Scientist: A lysine near the end of a helix, contacted by both antibody chains, marks our site on the THUMP domain of a probable tRNA sulfurtransferase from Thermus thermophilus. The binder is an antibody Fv.

The target: PEAKARLQDTLGVERFARVHRTPPDLEALKAALEKALEGQAFGSFRITAKRSDKAFPLTSPEIERALGAFVKGKTGAPVRLKGAEREFVVRVLPGAALLEVER

The starting design: VH: QVQLVQSGAEVKKPGSSVKVSCKASGGTFSKSQMNWVRQAPGQGLEWMGGIIVIFGTTNYAQKFQGRVTITADKSTSTAYMELSSLRSEDTAVYYCARVPLDPKKWTAKMDVWGQGTTVTVSS VL: QSVLTQPPSASGTPGQRVTISCSGSSSDLSVAVINWYQQLPGTAPKLLIYDNNKRPSGVPDRFSGSKSGTSASLAISGLQSEDEADYYCAALGYDVDGWVFGGGIKLTVL

Backbone model:
């Protein structure tokens, strides 16, 4: 993982990201986040939510607040909307959600 | 077994500063968040701020922003909280508390507390 | 701002079950995890429950936690005289940079 990150920086390739697919609901996203947090250490983070399924019961800001509170409650790390050390991108699609974790 | 031992009681005049220390033993100081919580006489617990030791990331309650400075010295496994421009309402017991930083067992909890340091601000 | 509200006091008799409540003032607390701290008279707080309902090693199983929505409860069964203490709920909310404590509840054992 560290070698992959350095190679990406040296060669200018796209950021390496891990993607998790879940059912499109908040509890499934929390479970995926909990697993994604294993082996991750960071001083700050943010959640970015992109919702293309208008039937999902929460708006993008509401998803960000809910998942941000969850990660904060697990790690104790502060949320920083600018300059965060780690970003979790959540995409809510019809029938699925994707959690993208940048390294 | 992690233990947190704080510096002794302080009596201060208004307008001065106090710096309380919190020495950790029996654990990995660098894999900790060190938090400071105070309790005025007869009152509840009030979080002041904390530091994620390995990253140096500090976070302060808005009420104390500009008056509090939290630092950590990895070589001595000691966290410090300095509160400036002291007022009589800063009279309180000041606690340090550890949150373990363990990526395999993420859960933010203040699982070890220091014994507390009484700071009395009086003219 | 996010606030955790607790009644100021509660009481029970030895051997009984008592439930101590904690409620949040905003929607972001509905998804926050709740910890509970016990503070015996004249002592530092002690972690009692974390992650809503988990007990650290050394905490008896007669202490249990639960959470529903913005509301959390600490239950103490088989109440003992040494349970007389102040009890605080705590959380990390999204809109607050750091820990929020409830006001604390003084439990008296009659």
């Amino acid at each position: 993982p560290e070698a992959k990150a350095r190679l990406q920086d040296t060669l200018g390739v796209e950021r390496f990201a891990r993607v998790h697919r879940t059912p499109p609901d908040l509890e499934a996203l929390k479970a995926a986040l909990e697993k994604a947090l294993e082996g991750q250490a960071f001083g700050s983070f943010r959640i970015t939510a992109k919702r293309s399924d208008k039937a999902f019961p929460l708006t993008s800001p509401e998803i960000e607040r809910a998942l941000g509170a969850f990660v904060k409650g697990k790690t104790g790390a502060p949320v920083r909307l600018k300059g965060a050390e780690r970003e979790f991108v959540v995409r809510v699609l019809p029938g699925a959600a994707l959690l993208e974790v940048e390294r | 077994q992690v233990q947190l031992v704080q510096s002794g009681a302080e009596v201060k005049k208004p307008g001065s500063s106090v710096k309380v220390s919190c020495k950790a033993s029996g654990g990995t100081f660098s894999k900790s968040q060190m938090n400071w919580v105070r309790q005025a006489p007869g009152q509840g617990l009030e979080w002041m701020g904390g530091i994620i030791v390995i990253f140096g990331t500090t976070n302060y309650a808005q009420k104390f922003q500009g008056r509090v400075t939290i630092t950590a010295d990895k070589s001595t496994s000691t966290a410090y909280m300095e509160l400036s421009s002291l007022r009589s309402e800063d009279t309180a017991v000041y606690y340090c508390a550890r949150v373990p930083l363990d990526p395999k067992k993420w859960t933010a909890k203040m699982d070890v507390w220091g014994q507390g340091t009484t700071v009395t601000v009086s003219s | 701002q996010s606030v955790l509200t607790q009644p100021p006091s509660a009481s029970g008799t030895p051997g009984q079950r008592v439930t101590i409540s904690c409620s949040g003032s905003s929607s972001d607390l509905s998804v926050a995890v709740i910890n509970w701290y016990q503070q015996l008279p004249g002592t530092a707080p002690k972690l009692l429950i974390y992650d809503n309902n988990k007990r650290p090693s050394g905490v008896p199983d007669r202490f249990s936690g639960s959470k529903s929505g913005t509301s959390a409860s600490l239950a103490i069964s088989g109440l003992q005289s040494e349970d007389e203490a102040d009890y605080y709920c705590a959380a990390l909310g999204y809109d607050v940079d750091g820990w929020v404590f409830g006001g604390g509840i003084k439990l008296t054992v009659l």

How does the Fv sit around that lysine, K74?

Colleague: VL D51 forms a salt bridge with it, while VH CDR-H3 hydrogen-bonds to its backbone. VL CDR-L3 lies along the same helix, and VH CDR-H2 covers the neighbouring loops. All the structures and binding effects we discuss are computed, and none is measured. Numbering is sequential along each chain, and residues without a VH or VL label belong to the target. Each candidate is compared with the parent, the best design up to that point.

Scientist: VH F55, in CDR-H2, rests against A41, F42 and G43. What does VH F55S do?

Colleague: Predicted affinity is far lower, so the phenylalanine stays. The candidate has no reliable modelled pose from which to read new contacts. Presumably a small polar serine cannot cover this loop as a flat hydrophobic ring does.

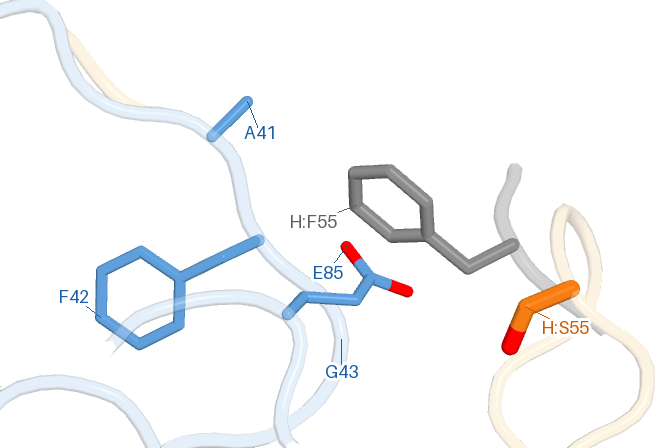
VH F55S beside target A41, F42 and G43, with the old side chain gray, the new one orange and target residues blue. Throughout, dashed lines are the polar contacts of just the one model drawn; the text counts only contacts that most of the models share.

Scientist: VL Y94, in CDR-L3, touches R65, G68, A69 and V79. What about VL Y94H?

Colleague: That lowers predicted affinity and is dropped. Again the pose is too uncertain to interpret. Glycine and alanine leave room on a helix surface, which tyrosine may fill better than the smaller, more polar histidine.

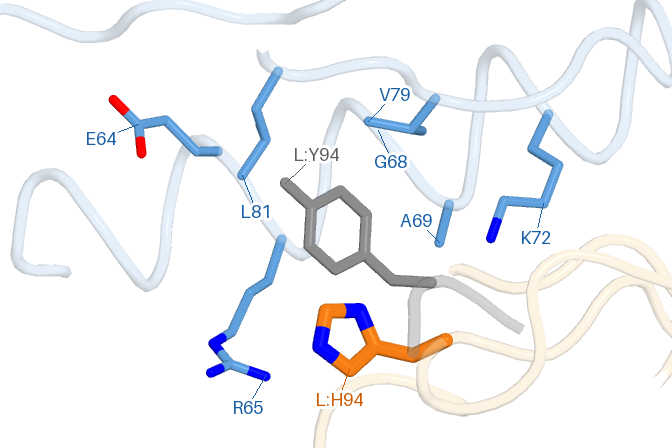
VL Y94H with target R65, G68, A69 and V79.

Scientist: In CDR-H3, VH W106 hydrogen-bonds to the backbones of L37 and Q40 and packs against both, plus A41, K74 and T75. How does VH W106G fare?

Colleague: Predicted affinity is about the same, and the parent stays. Glycine only grazes K74, and VH P103 loses its packing against Q40. The contacts don't explain why giving up so much costs so little.

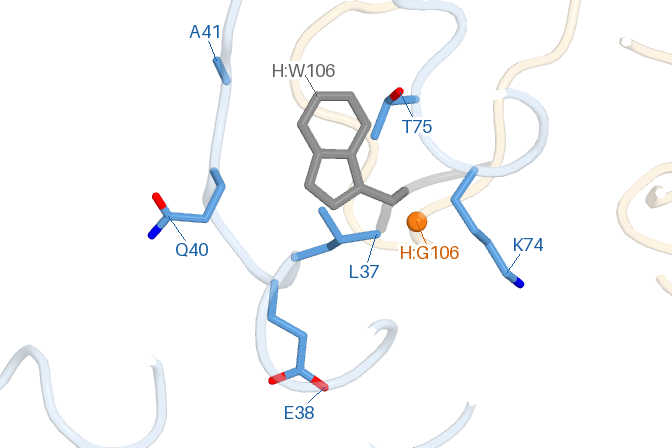
VH W106G among target L37, Q40, A41, K74 and T75.

Scientist: Back at the ring over A41, F42 and G43, what happens with VH F55W?

Colleague: The candidate has lower predicted affinity and is set aside. Tryptophan touches the same three residues, but VH Q33 loses its contacts with T75 and G76, and VH T57 leaves P78. The larger ring may displace neighbouring parts of the interface.

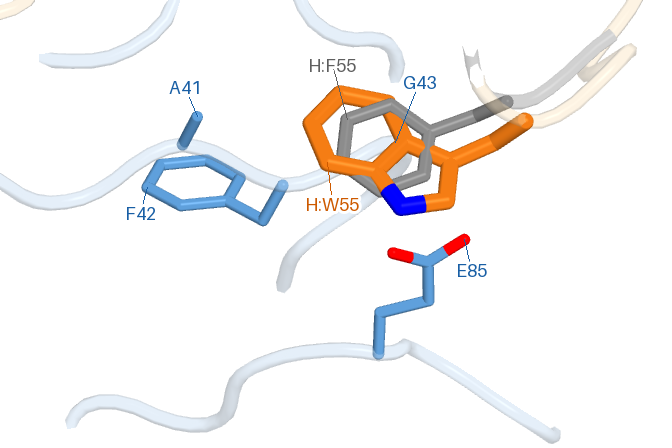
VH F55W against target A41, F42 and G43.

Scientist: And VH W106H, replacing the tryptophan that bonds to the L37 and Q40 backbones?

Colleague: Predicted affinity is higher, making this the new parent. Histidine keeps both hydrogen bonds and packs against L37, K74 and T75, while VL V31 gains a contact with A69. A compact ring may satisfy those backbone groups with less bulk to accommodate.

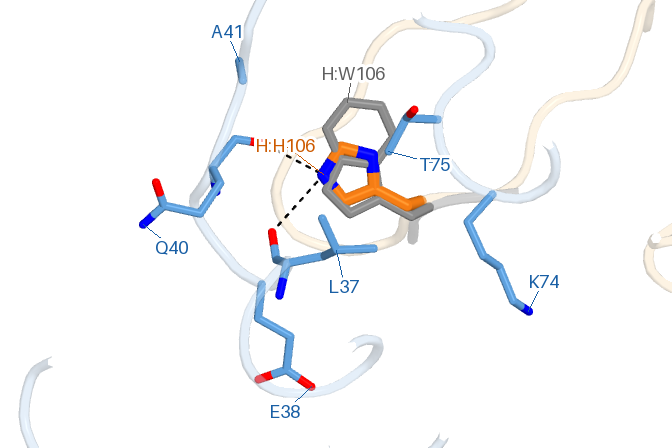
VH W106H with target L37, Q40, K74 and T75.

Scientist: Suppose that histidine, with its two bonds to the target backbone, becomes asparagine: VH H106N.

Colleague: Then predicted affinity is lower, so histidine remains. Asparagine touches only K74 and makes neither bond, and VH P103 no longer packs against Q40. Being able to hydrogen-bond seems insufficient without suitable reach and geometry.

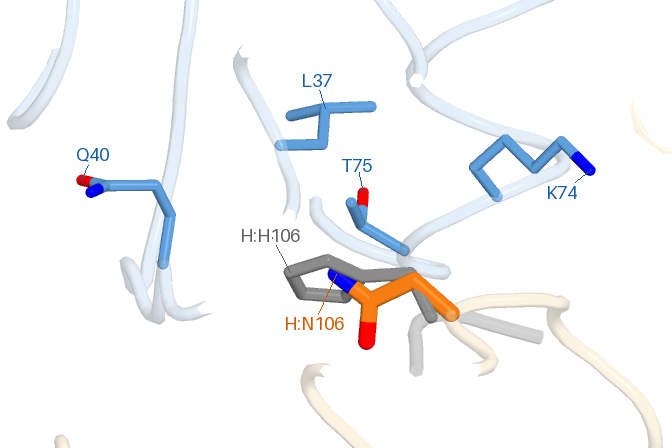
VH H106N near target L37, Q40, K74 and T75.

Scientist: VH Q33, in CDR-H1, hydrogen-bonds to the T75 backbone and leans on G76. What comes of VH Q33L?

Colleague: Lower predicted affinity, and the glutamine is retained. Leucine still meets G76, but its side chain cannot form the hydrogen bond, which is the likely cost. The packing of VH P103 against Q40 also disappears.

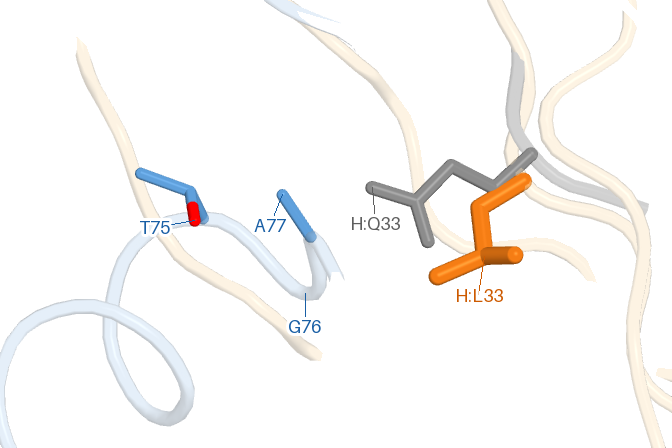
VH Q33L beside target T75, G76 and A77.

Scientist: VH F55 still covers A41, F42 and G43. How does VH F55W behave in the parent carrying VH H106?

Colleague: Here too predicted affinity is lower, and the mutation is dropped. Tryptophan keeps F42 and G43 but misses A41. VH Q33 trades its T75 bond and G76 packing for a bond to the G76 backbone, and VH P103 loses Q40. Both tryptophan candidates disturb VH Q33, suggesting that the extra bulk shifts the fit.

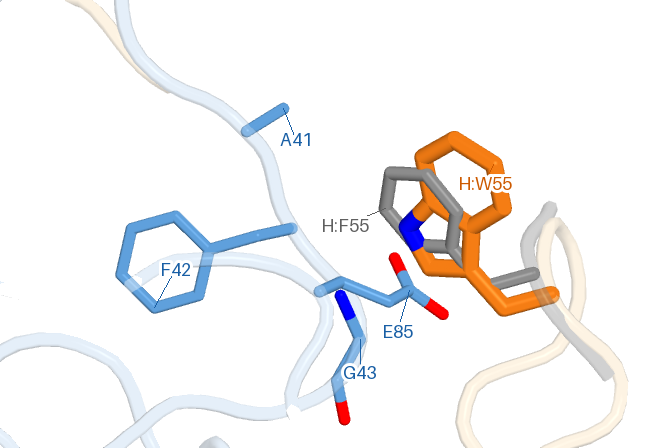
VH F55W next to target A41, F42, G43 and E85.

Scientist: Nearby in CDR-H2, VH T57 contacts G43 and P78. What does VH T57E give?

Colleague: Essentially unchanged predicted affinity, so threonine stays. Glutamate preserves both contacts and adds a salt bridge with R80. The attraction may only repay the cost of pulling water away from the two charges.

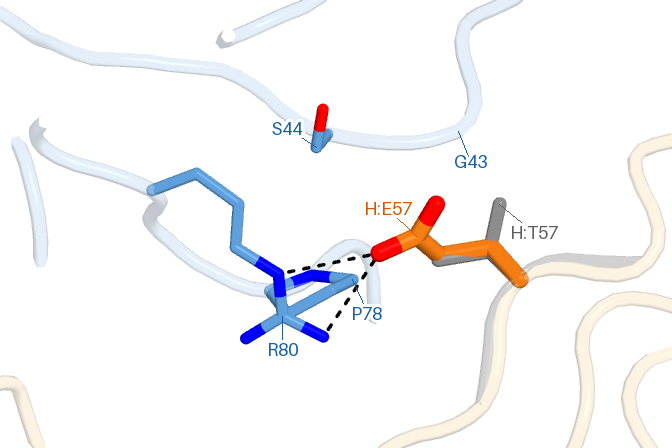
VH T57E with target G43, P78 and R80, the old binder laid onto the new pose.

Scientist: In CDR-L1, VL V33 touches G73. How about VL V33F?

Colleague: This candidate has higher predicted affinity and becomes the parent. Phenylalanine keeps G73 and extends to F70 and K74. Since glycine has no side chain, a ring can probably settle close to the helix there, between the aromatic F70 and the hydrocarbon stem of K74.

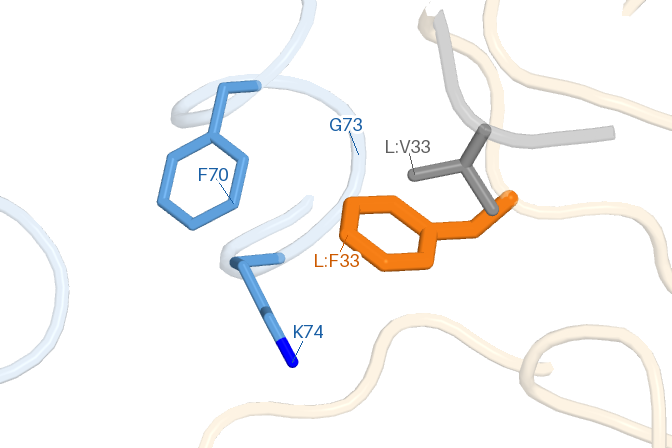
VL V33F against target F70, G73 and K74.

Scientist: What if VL F33Q replaces that ring across F70, G73 and K74?

Colleague: Predicted affinity comes out lower, and the ring stays. Glutamine touches G73 and bonds to the K74 backbone, but gives up packing against F70 and K74. Among other shifts, VL K54 comes close to the like-charged K74. The new hydrogen bond apparently cannot make up for these changes.

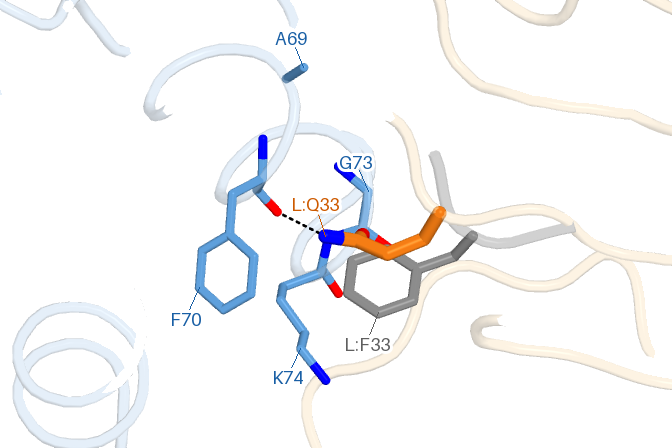
VL F33Q beside target F70, G73 and K74.

Scientist: What does VH F55V do to the contact with A41, F42 and G43?

Colleague: It lowers predicted affinity, leaving the parent in place. Valine reaches only F42. VH T57 loses P78 while gaining a hydrogen bond to E85, and VH H106 loses its Q40 bond and T75 packing. Taken with serine and tryptophan, this suggests that size and shape matter here as well as hydrophobicity.

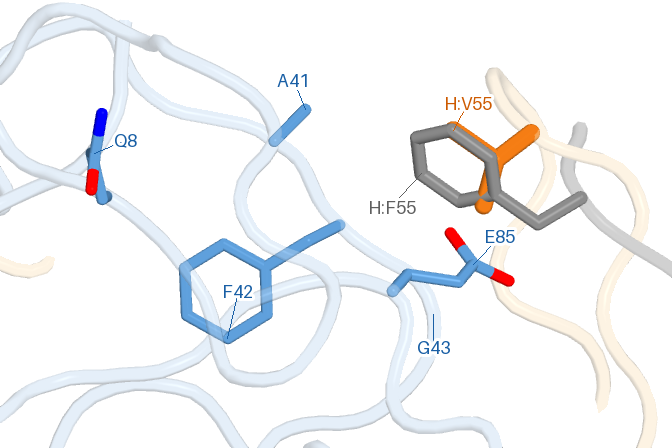
VH F55V with target A41, F42, G43 and E85.

Scientist: VL V96, in CDR-L3, uses its backbone to hydrogen-bond to K72. What follows from VL V96L?

Colleague: Higher predicted affinity, and leucine is carried into the parent. The backbone bond persists, with no new target contact at this position. In CDR-L1, VL L29 gains E62 and VL A32 takes over A69 from VL V31. VL K54 also approaches K74. The benefit may come indirectly from how the loops settle, though the contacts don't establish that.

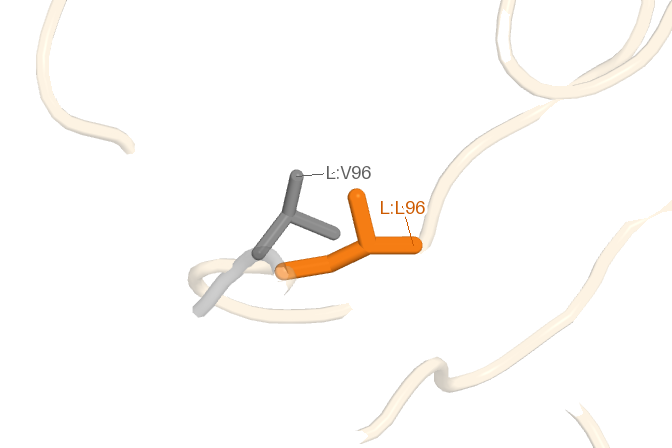
VL V96L, with no target residue close enough to be drawn.

Scientist: VH T57 still sits against G43 and P78. How does VH T57F compare?

Colleague: Its predicted affinity is lower, so it is not kept. The ring retains both contacts and adds S44 and R80, but the backbone of VH T58 loses a hydrogen bond to R80 that the parent makes. That bond may be worth more than the added packing.

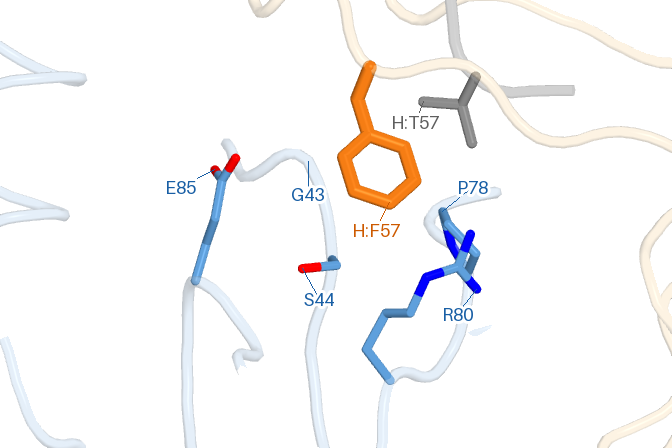
VH T57F among target G43, S44, P78 and R80.

Scientist: VL G93 also bonds to K72 through its backbone. What is the effect of VL G93I?

Colleague: Predicted affinity hardly moves, and glycine stays. The bond survives, the backbone of VL Y94 adds another to K72, and the contact shifts that came with VL V96L reverse. A backbone interaction can plausibly tolerate a different side chain, with the surrounding gains and losses cancelling.

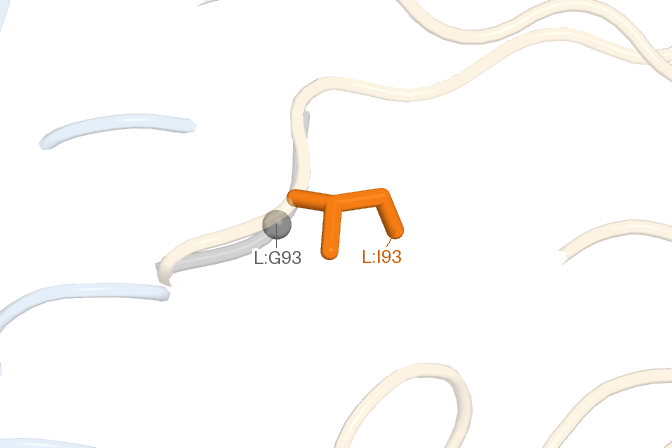
VL G93I, with no target residue near enough to appear.

Scientist: VH H106 bonds to L37 and Q40 and packs against L37, K74 and T75. What does the reversal, VH H106W, do in this parent?

Colleague: The two are about level in predicted affinity, so histidine is retained. Tryptophan makes the same contacts and adds A41. Histidine's earlier advantage may therefore depend on the rest of the design, and bulk alone is not a sufficient explanation.

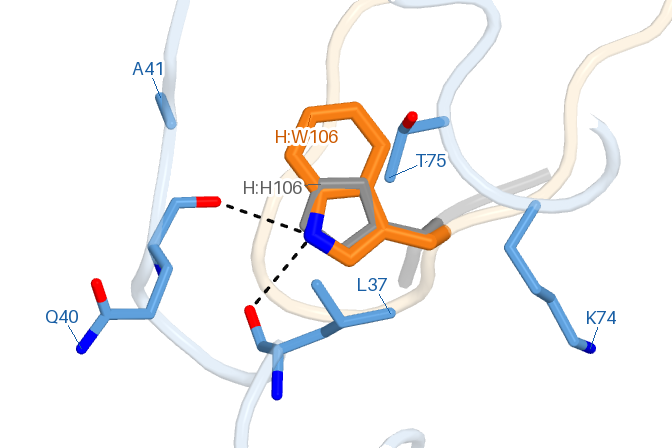
VH H106W with target L37, Q40, A41, K74 and T75.

Scientist: And VL F33L, where the phenylalanine spans F70, G73 and K74?

Colleague: With leucine, predicted affinity is lower, and the parent stands. It holds G73 and K74 but misses F70. VL L29 and VL A32 lose their contacts with E62 and A69, although others form with L11 and A66. Like valine and glutamine, leucine falls short of F70, which points to that contact as the ring's advantage.

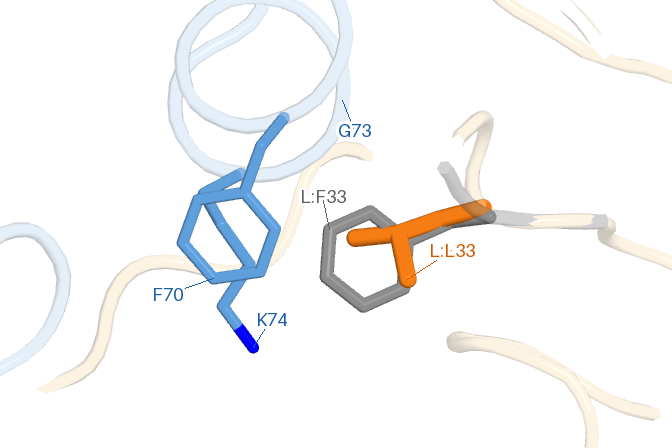
VL F33L near target F70, G73 and K74, the old binder laid onto the new pose.

Scientist: At that same ring over F70, G73 and K74, what does VL F33D do?

Colleague: Predicted affinity is far lower, and the mutation is discarded. Aspartate finds no consistent contact with the target, even with K74 nearby. Several contacts rearrange, and VL L92 loses G73. A short charged side chain probably sacrifices the packing and is costly to place against this largely nonpolar patch.

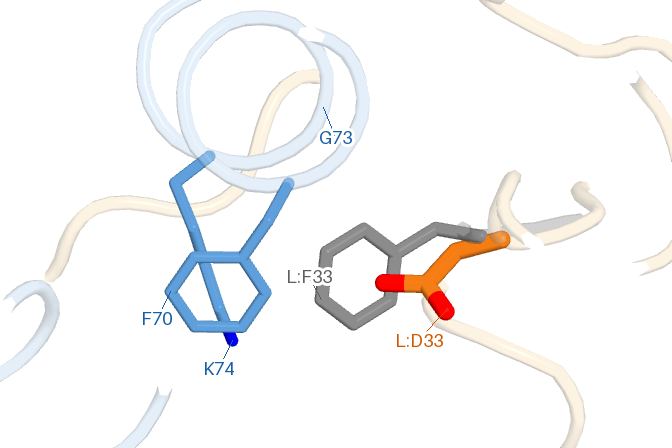
VL F33D with target F70, G73 and K74.

Scientist: Which design comes out best overall?

Colleague: The one carrying VH W106H + VL V33F + VL V96L. Its predicted affinity is far higher than that of the start, and its interface is modelled with confidence.

Its sequence: VH: QVQLVQSGAEVKKPGSSVKVSCKASGGTFSKSQMNWVRQAPGQGLEWMGGIIVIFGTTNYAQKFQGRVTITADKSTSTAYMELSSLRSEDTAVYYCARVPLDPKKHTAKMDVWGQGTTVTVSS VL: QSVLTQPPSASGTPGQRVTISCSGSSSDLSVAFINWYQQLPGTAPKLLIYDNNKRPSGVPDRFSGSKSGTSASLAISGLQSEDEADYYCAALGYDLDGWVFGGGIKLTVL

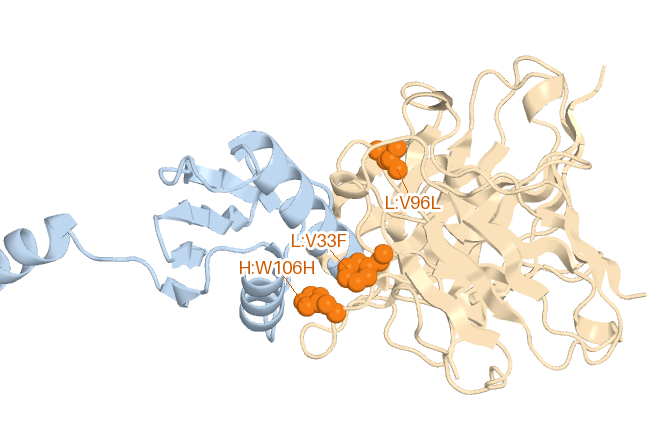
The whole final complex, with the target pale blue, the binder pale orange and the side chains that differ from the start as orange spheres.

Scientist: So what does this target want from a binder?

Colleague: The predictions favor aromatic rings over its glycine-containing surfaces: phenylalanine at VH 55 across A41, F42 and G43, phenylalanine at VL 33 across F70, G73 and K74, and tyrosine at VL 94 over G68 and A69. They also favor glutamine at VH 33, bonding to the T75 backbone, and leucine at VL 96, probably for an indirect reason. At VH 106, histidine reaches the L37 and Q40 backbones and matches or exceeds tryptophan, although the tolerance of glycine leaves the value of those bonds uncertain.

Around these positions, the modelled interface retains backbone bonds from VH CDR-H3 to G39 and K74 and from VL CDR-L3 to K72. It also keeps the salt bridges of VL D51 with K74 and VL D95 with R65, whose contributions no candidate tests.

The predictions argue against shrinking or enlarging VH F55, putting an aliphatic, polar or especially acidic residue at VL 33, or using asparagine at VH 106. Threonine suffices at VH 57, where an added salt bridge brings no predicted gain and a ring lowers predicted affinity. Extra contacts appear most useful when they leave the neighbouring hydrogen bonds intact.